Interviewer: A glutamate stands out beside a patch of valine, leucine and isoleucine on our target, a GST C-terminal domain-containing protein from Hymenolepididae.

The target sequence is: MNSKDLQLLKMGEEQAYLIPKSDYELALQLQYLEWKDKFLSQQGDKKSQRILLNQLSEDMISKTFLSGCNLRVIDLVIAEIIQEHVQNLSFDEKESLHGLLRWYSTVQKHQPCLVAIPFQRTKIY

The starting minibinder is: SPESTPERIGRLLNEVARLSERIAEAAARDPNSPEVKALRAELLDVLEELLRALIEYVREERRNQ

Structure prediction before any mutation:
Amino acid sequence: MNSKDLQLLKMGEEQAYLIPKSDYELALQLQYLEWKDKFLSQQGDKKSQRILLNQLSEDMISKTFLSGCNLRVIDLVIAEIIQEHVQNLSFDEKESLHGLLRWYSTVQKHQPCLVAIPFQRTKIY
Amino acid sequence: SPESTPERIGRLLNEVARLSERIAEAAARDPNSPEVKALRAELLDVLEELLRALIEYVREERRNQ
Repeated sequence: MNSKDLQLLKMGEEQAYLIPKSDYELALQLQYLEWKDKFLSQQGDKKSQRILLNQLSEDMISKTFLSGCNLRVIDLVIAEIIQEHVQNLSFDEKESLHGLLRWYSTVQKHQPCLVAIPFQRTKIY
Repeated sequence: SPESTPERIGRLLNEVARLSERIAEAAARDPNSPEVKALRAELLDVLEELLRALIEYVREERRNQ
């Protein structure tokens, strides 16, 4: 074991929320990367992008984060991509996207620097 | 020389931290500036690359048993 592998192991404890823990979690993160590519490919087609946001909102009704119970990098990626769309939602649109907005708010609360905003530095020694 | 997956993850984590500091500083001056917007676009690219590196790391660990 070299010093670089040992350094990553130490960082792994501090960054445990980043590492996928199961095949199921890995598959979900890959699925949301595909969702991201589809969402971005429909730039300028507001109806198609809204259908994708509705699908995401339904997915999030029963979950805290995209991969389940733990914040992962995929949550940060998706939240960043949709930030402008979320900020421009009307009142009626916000009511129809309840699961999405609860998830988005939760991600912002845990990583406030994502909207202007980083990892929390309290885990860097 | 080729960068290993653990080395790539470490580099990307450092970039996330560095970009986050630059964003916080720029946003304190003007949260709606083109500078903040550009830095956030860079952060998104780094975050996606980081996610793909983490996925590759797990796949490599499984191959190595």

How do they meet?

Designer: The binder's second helix lays leucines across that patch and pairs an arginine with the glutamate, target Glu80, while its first helix touches the target's N-terminal helix. All structures here are modeled, and the effects on binding are estimates that no experiment has tested. Each round is compared with the parent, the best design so far.

Interviewer: What does I23V+L44Q do?

Designer: It is predicted to impair binding. Binder Ile23 has no stable contact, whereas Leu44 rests against target Val77, Glu80 and Ile81. A polar glutamine may suit that largely nonpolar surface poorly, but the variant cannot be placed reliably, and this round doesn't separate the changes.

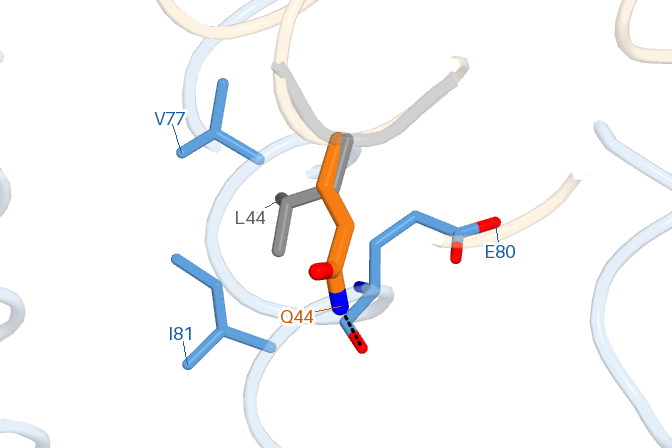
L44Q is shown with the old side chain gray, the new one orange, and target Val77, Glu80 and Ile81 blue. These views use one predicted model apiece and draw its polar contacts as dashes; the text goes by what most predictions agree on, which may be fewer bonds.

Interviewer: And L47Q+L51N, on the second helix?

Designer: The calculation strongly disfavors it. In the parent, Leu47 covers target Val73 and Leu76, and Leu51 meets target Leu33, Val73 and Ile74. The variant has no dependable placement, plausibly because burying two amides there costs them their hydrogen bonds to water.

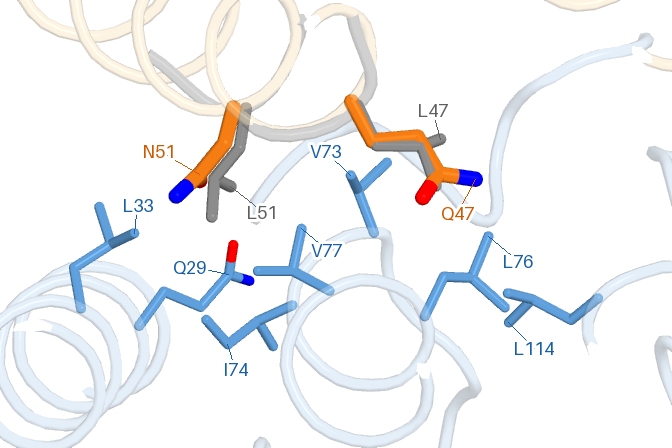
L47Q+L51N is overlaid on the parent's pose, with target Gln29, Leu33, Val73, Ile74 and Leu76.

Interviewer: What about E21V, on the first helix?

Designer: Binding is predicted to be impaired. Binder Glu21 has no consistent target partner, and the variant's position is uncertain, so the contacts don't explain this result.

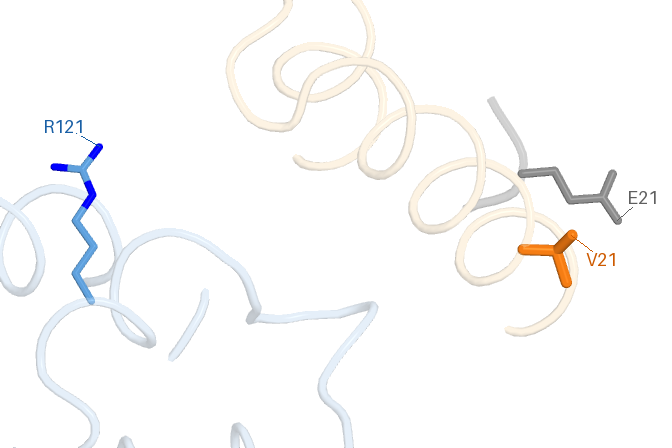
E21V is shown with target Arg121.

Interviewer: How does R59L fare?

Designer: Predicted binding is about unchanged, so the parent stays. Binder Arg59, late in the second helix, only grazes target Leu30, and leucine finds no lasting contact.

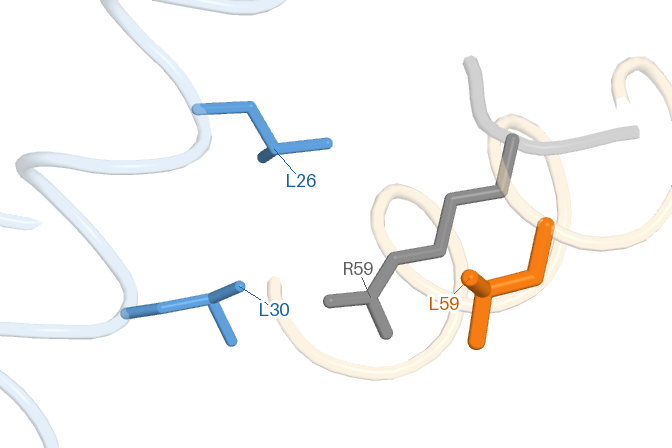
R59L appears with target Leu26 and Leu30.

Interviewer: What happens with L43Y?

Designer: It is predicted to improve binding greatly and is carried forward. Binder Leu43, on the second helix, has no regular partner. Tyrosine reaches target Glu80 and Cys113 and hydrogen-bonds to target Gln111. Its ring and hydroxyl probably suit this partly polar edge of the patch. Binder Leu47 also gains contact with target Val77.

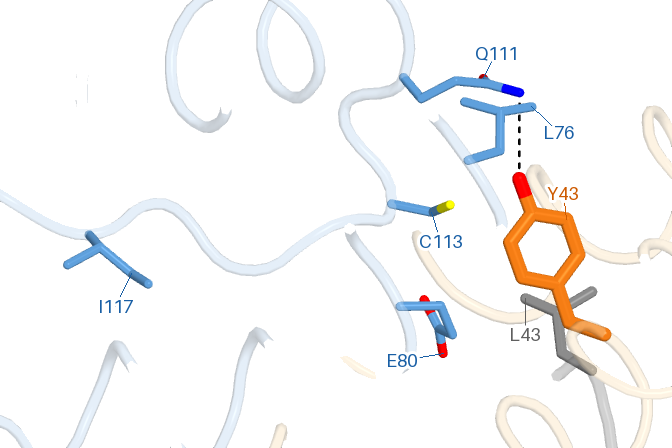
L43Y is shown with target Leu76, Glu80, Gln111 and Cys113.

Interviewer: Where does L47F+R62M lead?

Designer: It is heavily disfavored by the calculation. The parent's Leu47 fits against target Val73, Leu76 and Val77, and its Arg62 forms a salt bridge with target Asp23. Phenylalanine may crowd the patch, and methionine cannot pair charges, but with no trustworthy pose for the double change, neither can be singled out.

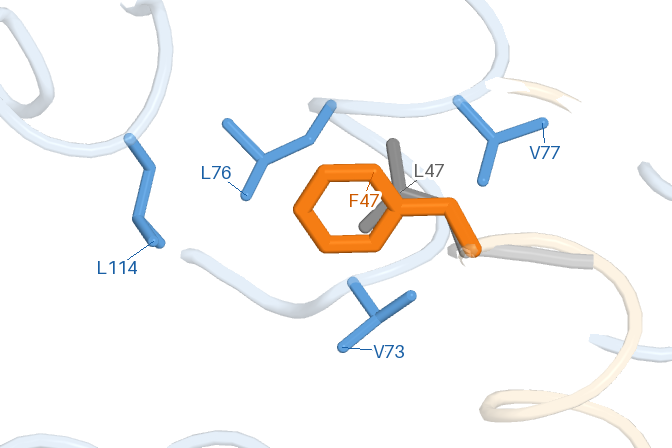
L47F appears with target Val73, Leu76, Val77 and Leu114.

Interviewer: And G10Y+L47I?

Designer: That pair is predicted to impair binding severely. On the binder's first helix, Tyr10 presses against target Leu8, Met11 and Gly12, which glycine only brushes. Binder Ile47 keeps target Leu76 and Val77 but trades Val73 for Glu80. Binder Arg40 gains target Val115, while Tyr43 loses its hydrogen bond to target Gln111. The disturbed central packing may outweigh the additions, though either change could be responsible.

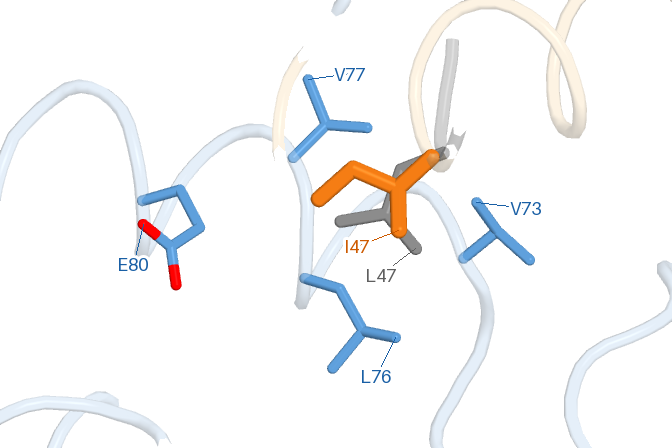
L47I is shown with target Val73, Leu76, Val77 and Glu80.

Interviewer: What comes of R40E+L44W?

Designer: The calculation disfavors it by a wide margin. The parent's Arg40 makes a salt bridge to target Glu80 and a hydrogen bond to the target's Cys113 backbone, and its Leu44 lies on target Val77 and Ile81. Glutamate could repel Glu80 and tryptophan could be too bulky, but these are inferences, since no convincing complex emerges.

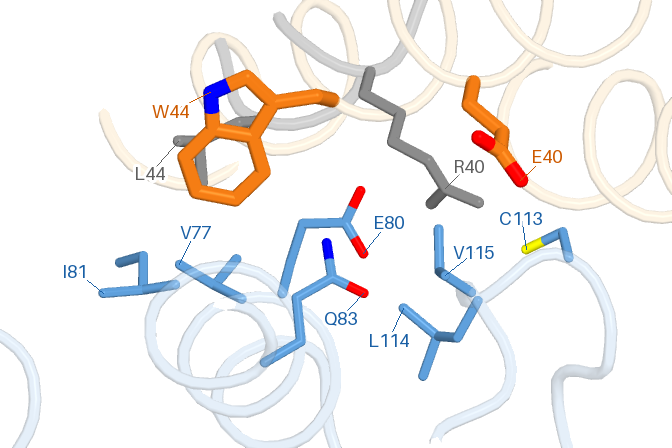
R40E+L44W appears with target Val77, Glu80, Ile81 and Cys113.

Interviewer: How about R62K?

Designer: It makes little predicted difference and isn't kept. Near the binder's C-terminus, lysine loses the arginine's salt bridge to target Asp23, suggesting that this peripheral pair contributes little. That points tentatively toward L47F as the problem in L47F+R62M.

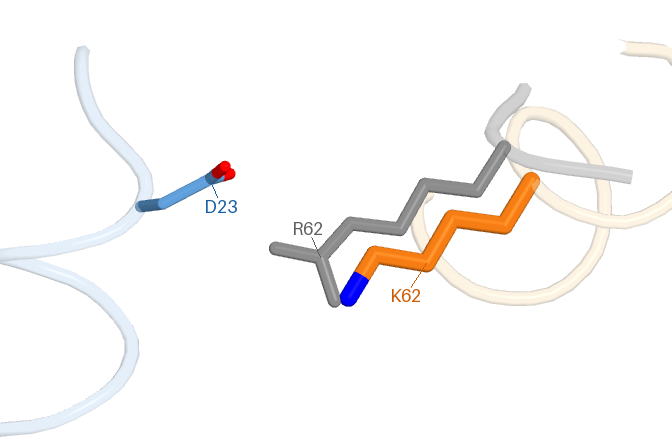
R62K is shown with target Asp23.

Interviewer: And R52Y?

Designer: The calculation is indifferent, and the parent stands. Binder Arg52 sits near the similarly charged target Lys36. Tyrosine removes that opposition but hardly reaches the lysine, while binder Leu51 regains target Val73. Water may already screen the repulsion.

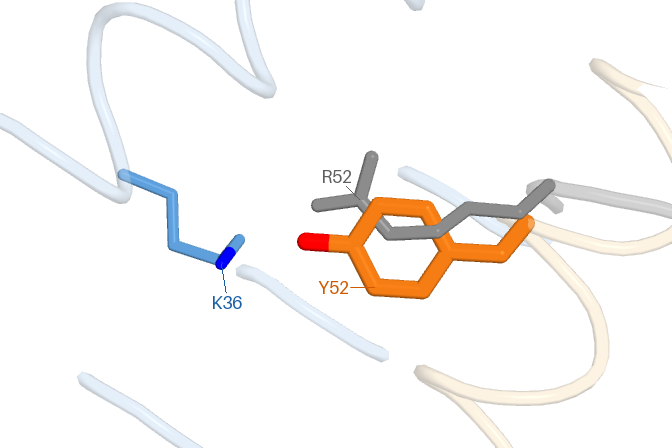
R52Y appears with target Lys36.

Interviewer: What does G10R do?

Designer: It is predicted to improve binding, so it joins L43Y in the parent. Binder Gly10 only skims target Leu8, Met11 and Gly12, whereas arginine lies against target Lys10. Both are positive, so the benefit presumably comes from the long side chain's packing, or from replacing a glycine within a helix. Binder Leu51 also gains target Val73 and loses Gln29.

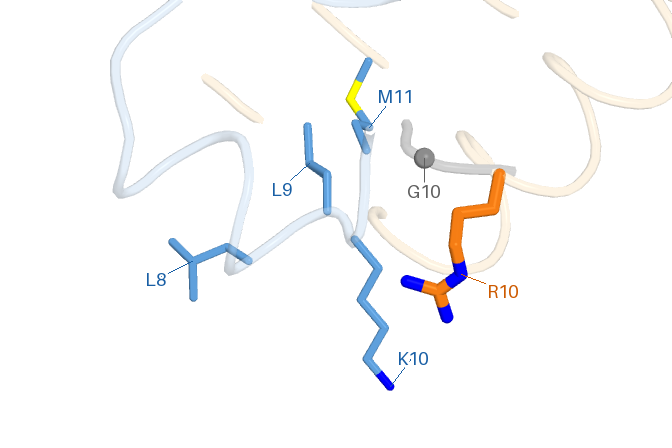
G10R is shown with target Leu8, Leu9, Lys10 and Met11.

Interviewer: And L13M, one helical turn along?

Designer: Predicted binding holds level, and leucine stays. Binder Leu13 touches target Met11, while methionine reaches target Gln15 and Leu18 instead, and binder Leu54 loses target Ile19. It looks like an even exchange.

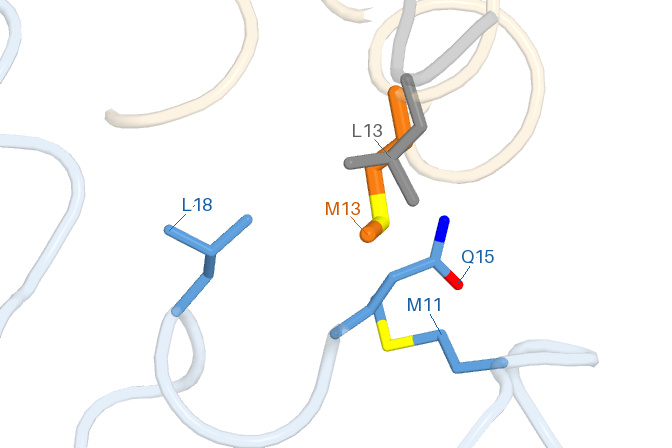
L13M appears with target Met11, Gln15 and Leu18.

Interviewer: What is the result for R40L?

Designer: It is strongly disfavored by the calculation. Leucine can supply neither the salt bridge to target Glu80 nor the side-chain hydrogen bond to the target's Cys113 backbone, and the binder no longer docks reliably. This single change shows that the arginine matters even when no opposing charge is introduced.

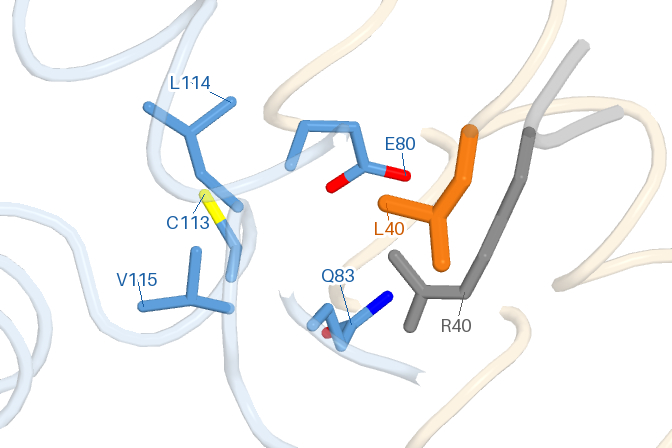
R40L is shown with target Glu80, Gln83 and Cys113.

Interviewer: How does S20G+Y57F compare?

Designer: It is predicted to impair binding. Binder Ser20 rests on target Cys113, which glycine scarcely reaches. Binder Phe57 keeps the tyrosine's contact with target Leu8 but loses Leu9 and the hydrogen bond to target Asp5. Either loss could matter, and glycine may also loosen the first helix.

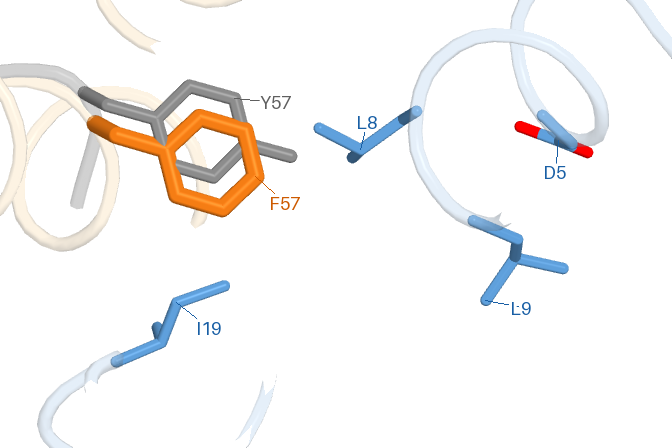
Y57F appears with target Asp5, Leu8, Leu9 and Ile19.

Interviewer: What about I23V alone?

Designer: It is neutral in the calculation and isn't adopted. Binder Ile23 now touches target Cys113, and so does valine. Binder Ala24 also reaches Cys113, and Arg10 gains target Leu9 and a hydrogen bond to the target's Leu8 backbone, while binder Leu54 loses target Ile19. This suggests L44Q drove the first round's result, although the parent differs.

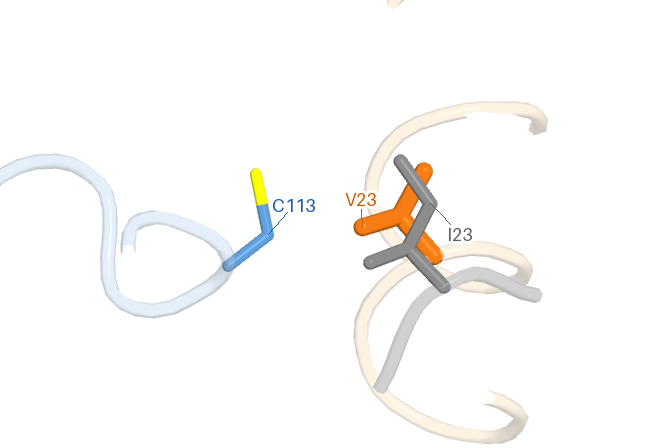
I23V is shown with target Cys113.

Interviewer: And A24S+L51A?

Designer: The pair is favored by the calculation and enters the parent. Binder Ser24 lightly touches target Pro112 and Cys113, where alanine has no persistent contact. Binder Ala51 gives up target Val73 and Ile74, keeps Leu33, and makes a backbone hydrogen bond to target Gln29. On the first helix, Leu13 gains target Ile19, and Val16 and Ala17 gain target Gln15, though binder Tyr57 leaves target Leu8. A smaller side chain may let the helices settle differently, but neither change can take sole credit.

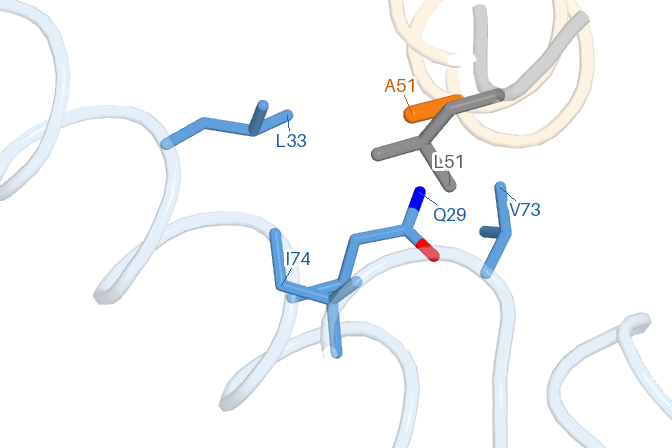
L51A appears with target Gln29, Leu33, Val73 and Ile74.

Interviewer: What does E48F bring?

Designer: No appreciable shift in predicted binding, so glutamate stays. Binder Glu48 forms a salt bridge with target Lys36. Phenylalanine still touches that lysine and adds target Val77 and Ile81. Meanwhile, binder Leu44 swaps target Val77 for Glu80, and binder Leu47 loses target Val73. The gains and losses appear to cancel.

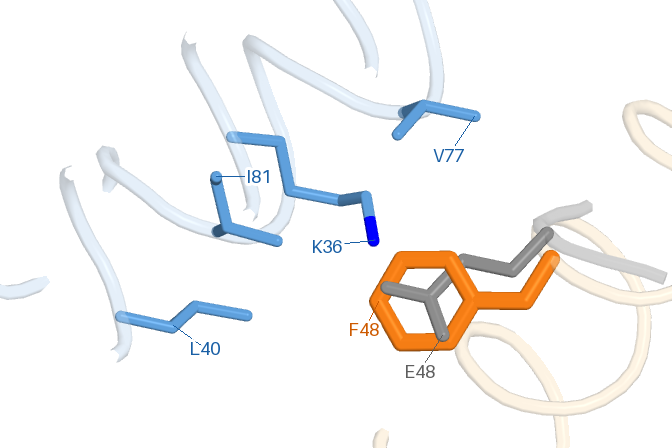
E48F is shown with target Lys36, Leu40, Val77 and Ile81.

Interviewer: Which design comes out best overall?

Designer: The one carrying G10R+A24S+L43Y+L51A, which is predicted to bind far better than the start and has a confidently modeled interface.

Its sequence is: SPESTPERIRRLLNEVARLSERISEAAARDPNSPEVKALRAEYLDVLEELARALIEYVREERRNQ

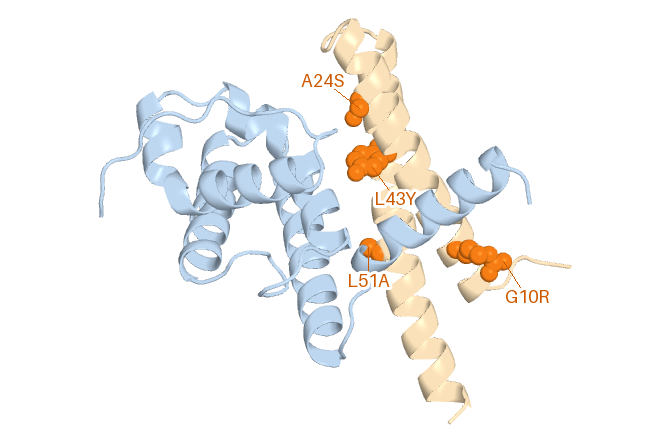
The final complex has the target in pale blue and the binder in pale orange, with side chains that differ from the start as orange spheres.

Interviewer: So what does this target want from a binder?

Designer: The predictions favor arginine at binder position 40, engaging target Glu80 and the Cys113 backbone, and tyrosine at 43, reaching target Gln111. Beside them, they favor leucines at binder positions 44 and 47, covering target Val73, Leu76, Val77 and Ile81. Polar, aromatic or beta-branched replacements there are disfavored wherever tried, though always alongside another change.

On the binder's first helix, arginine is preferred to glycine at 10. Serine at 24 is favored together with alanine at 51 on the second, so not every interface leucine is needed. The predictions argue against removing binder Arg40, putting valine at 21, or giving up Ser20 and Tyr57 together. They are largely indifferent to the changes tried at binder positions 48, 52, 59 and 62, so trading those charges for hydrophobic side chains offers no expected gain.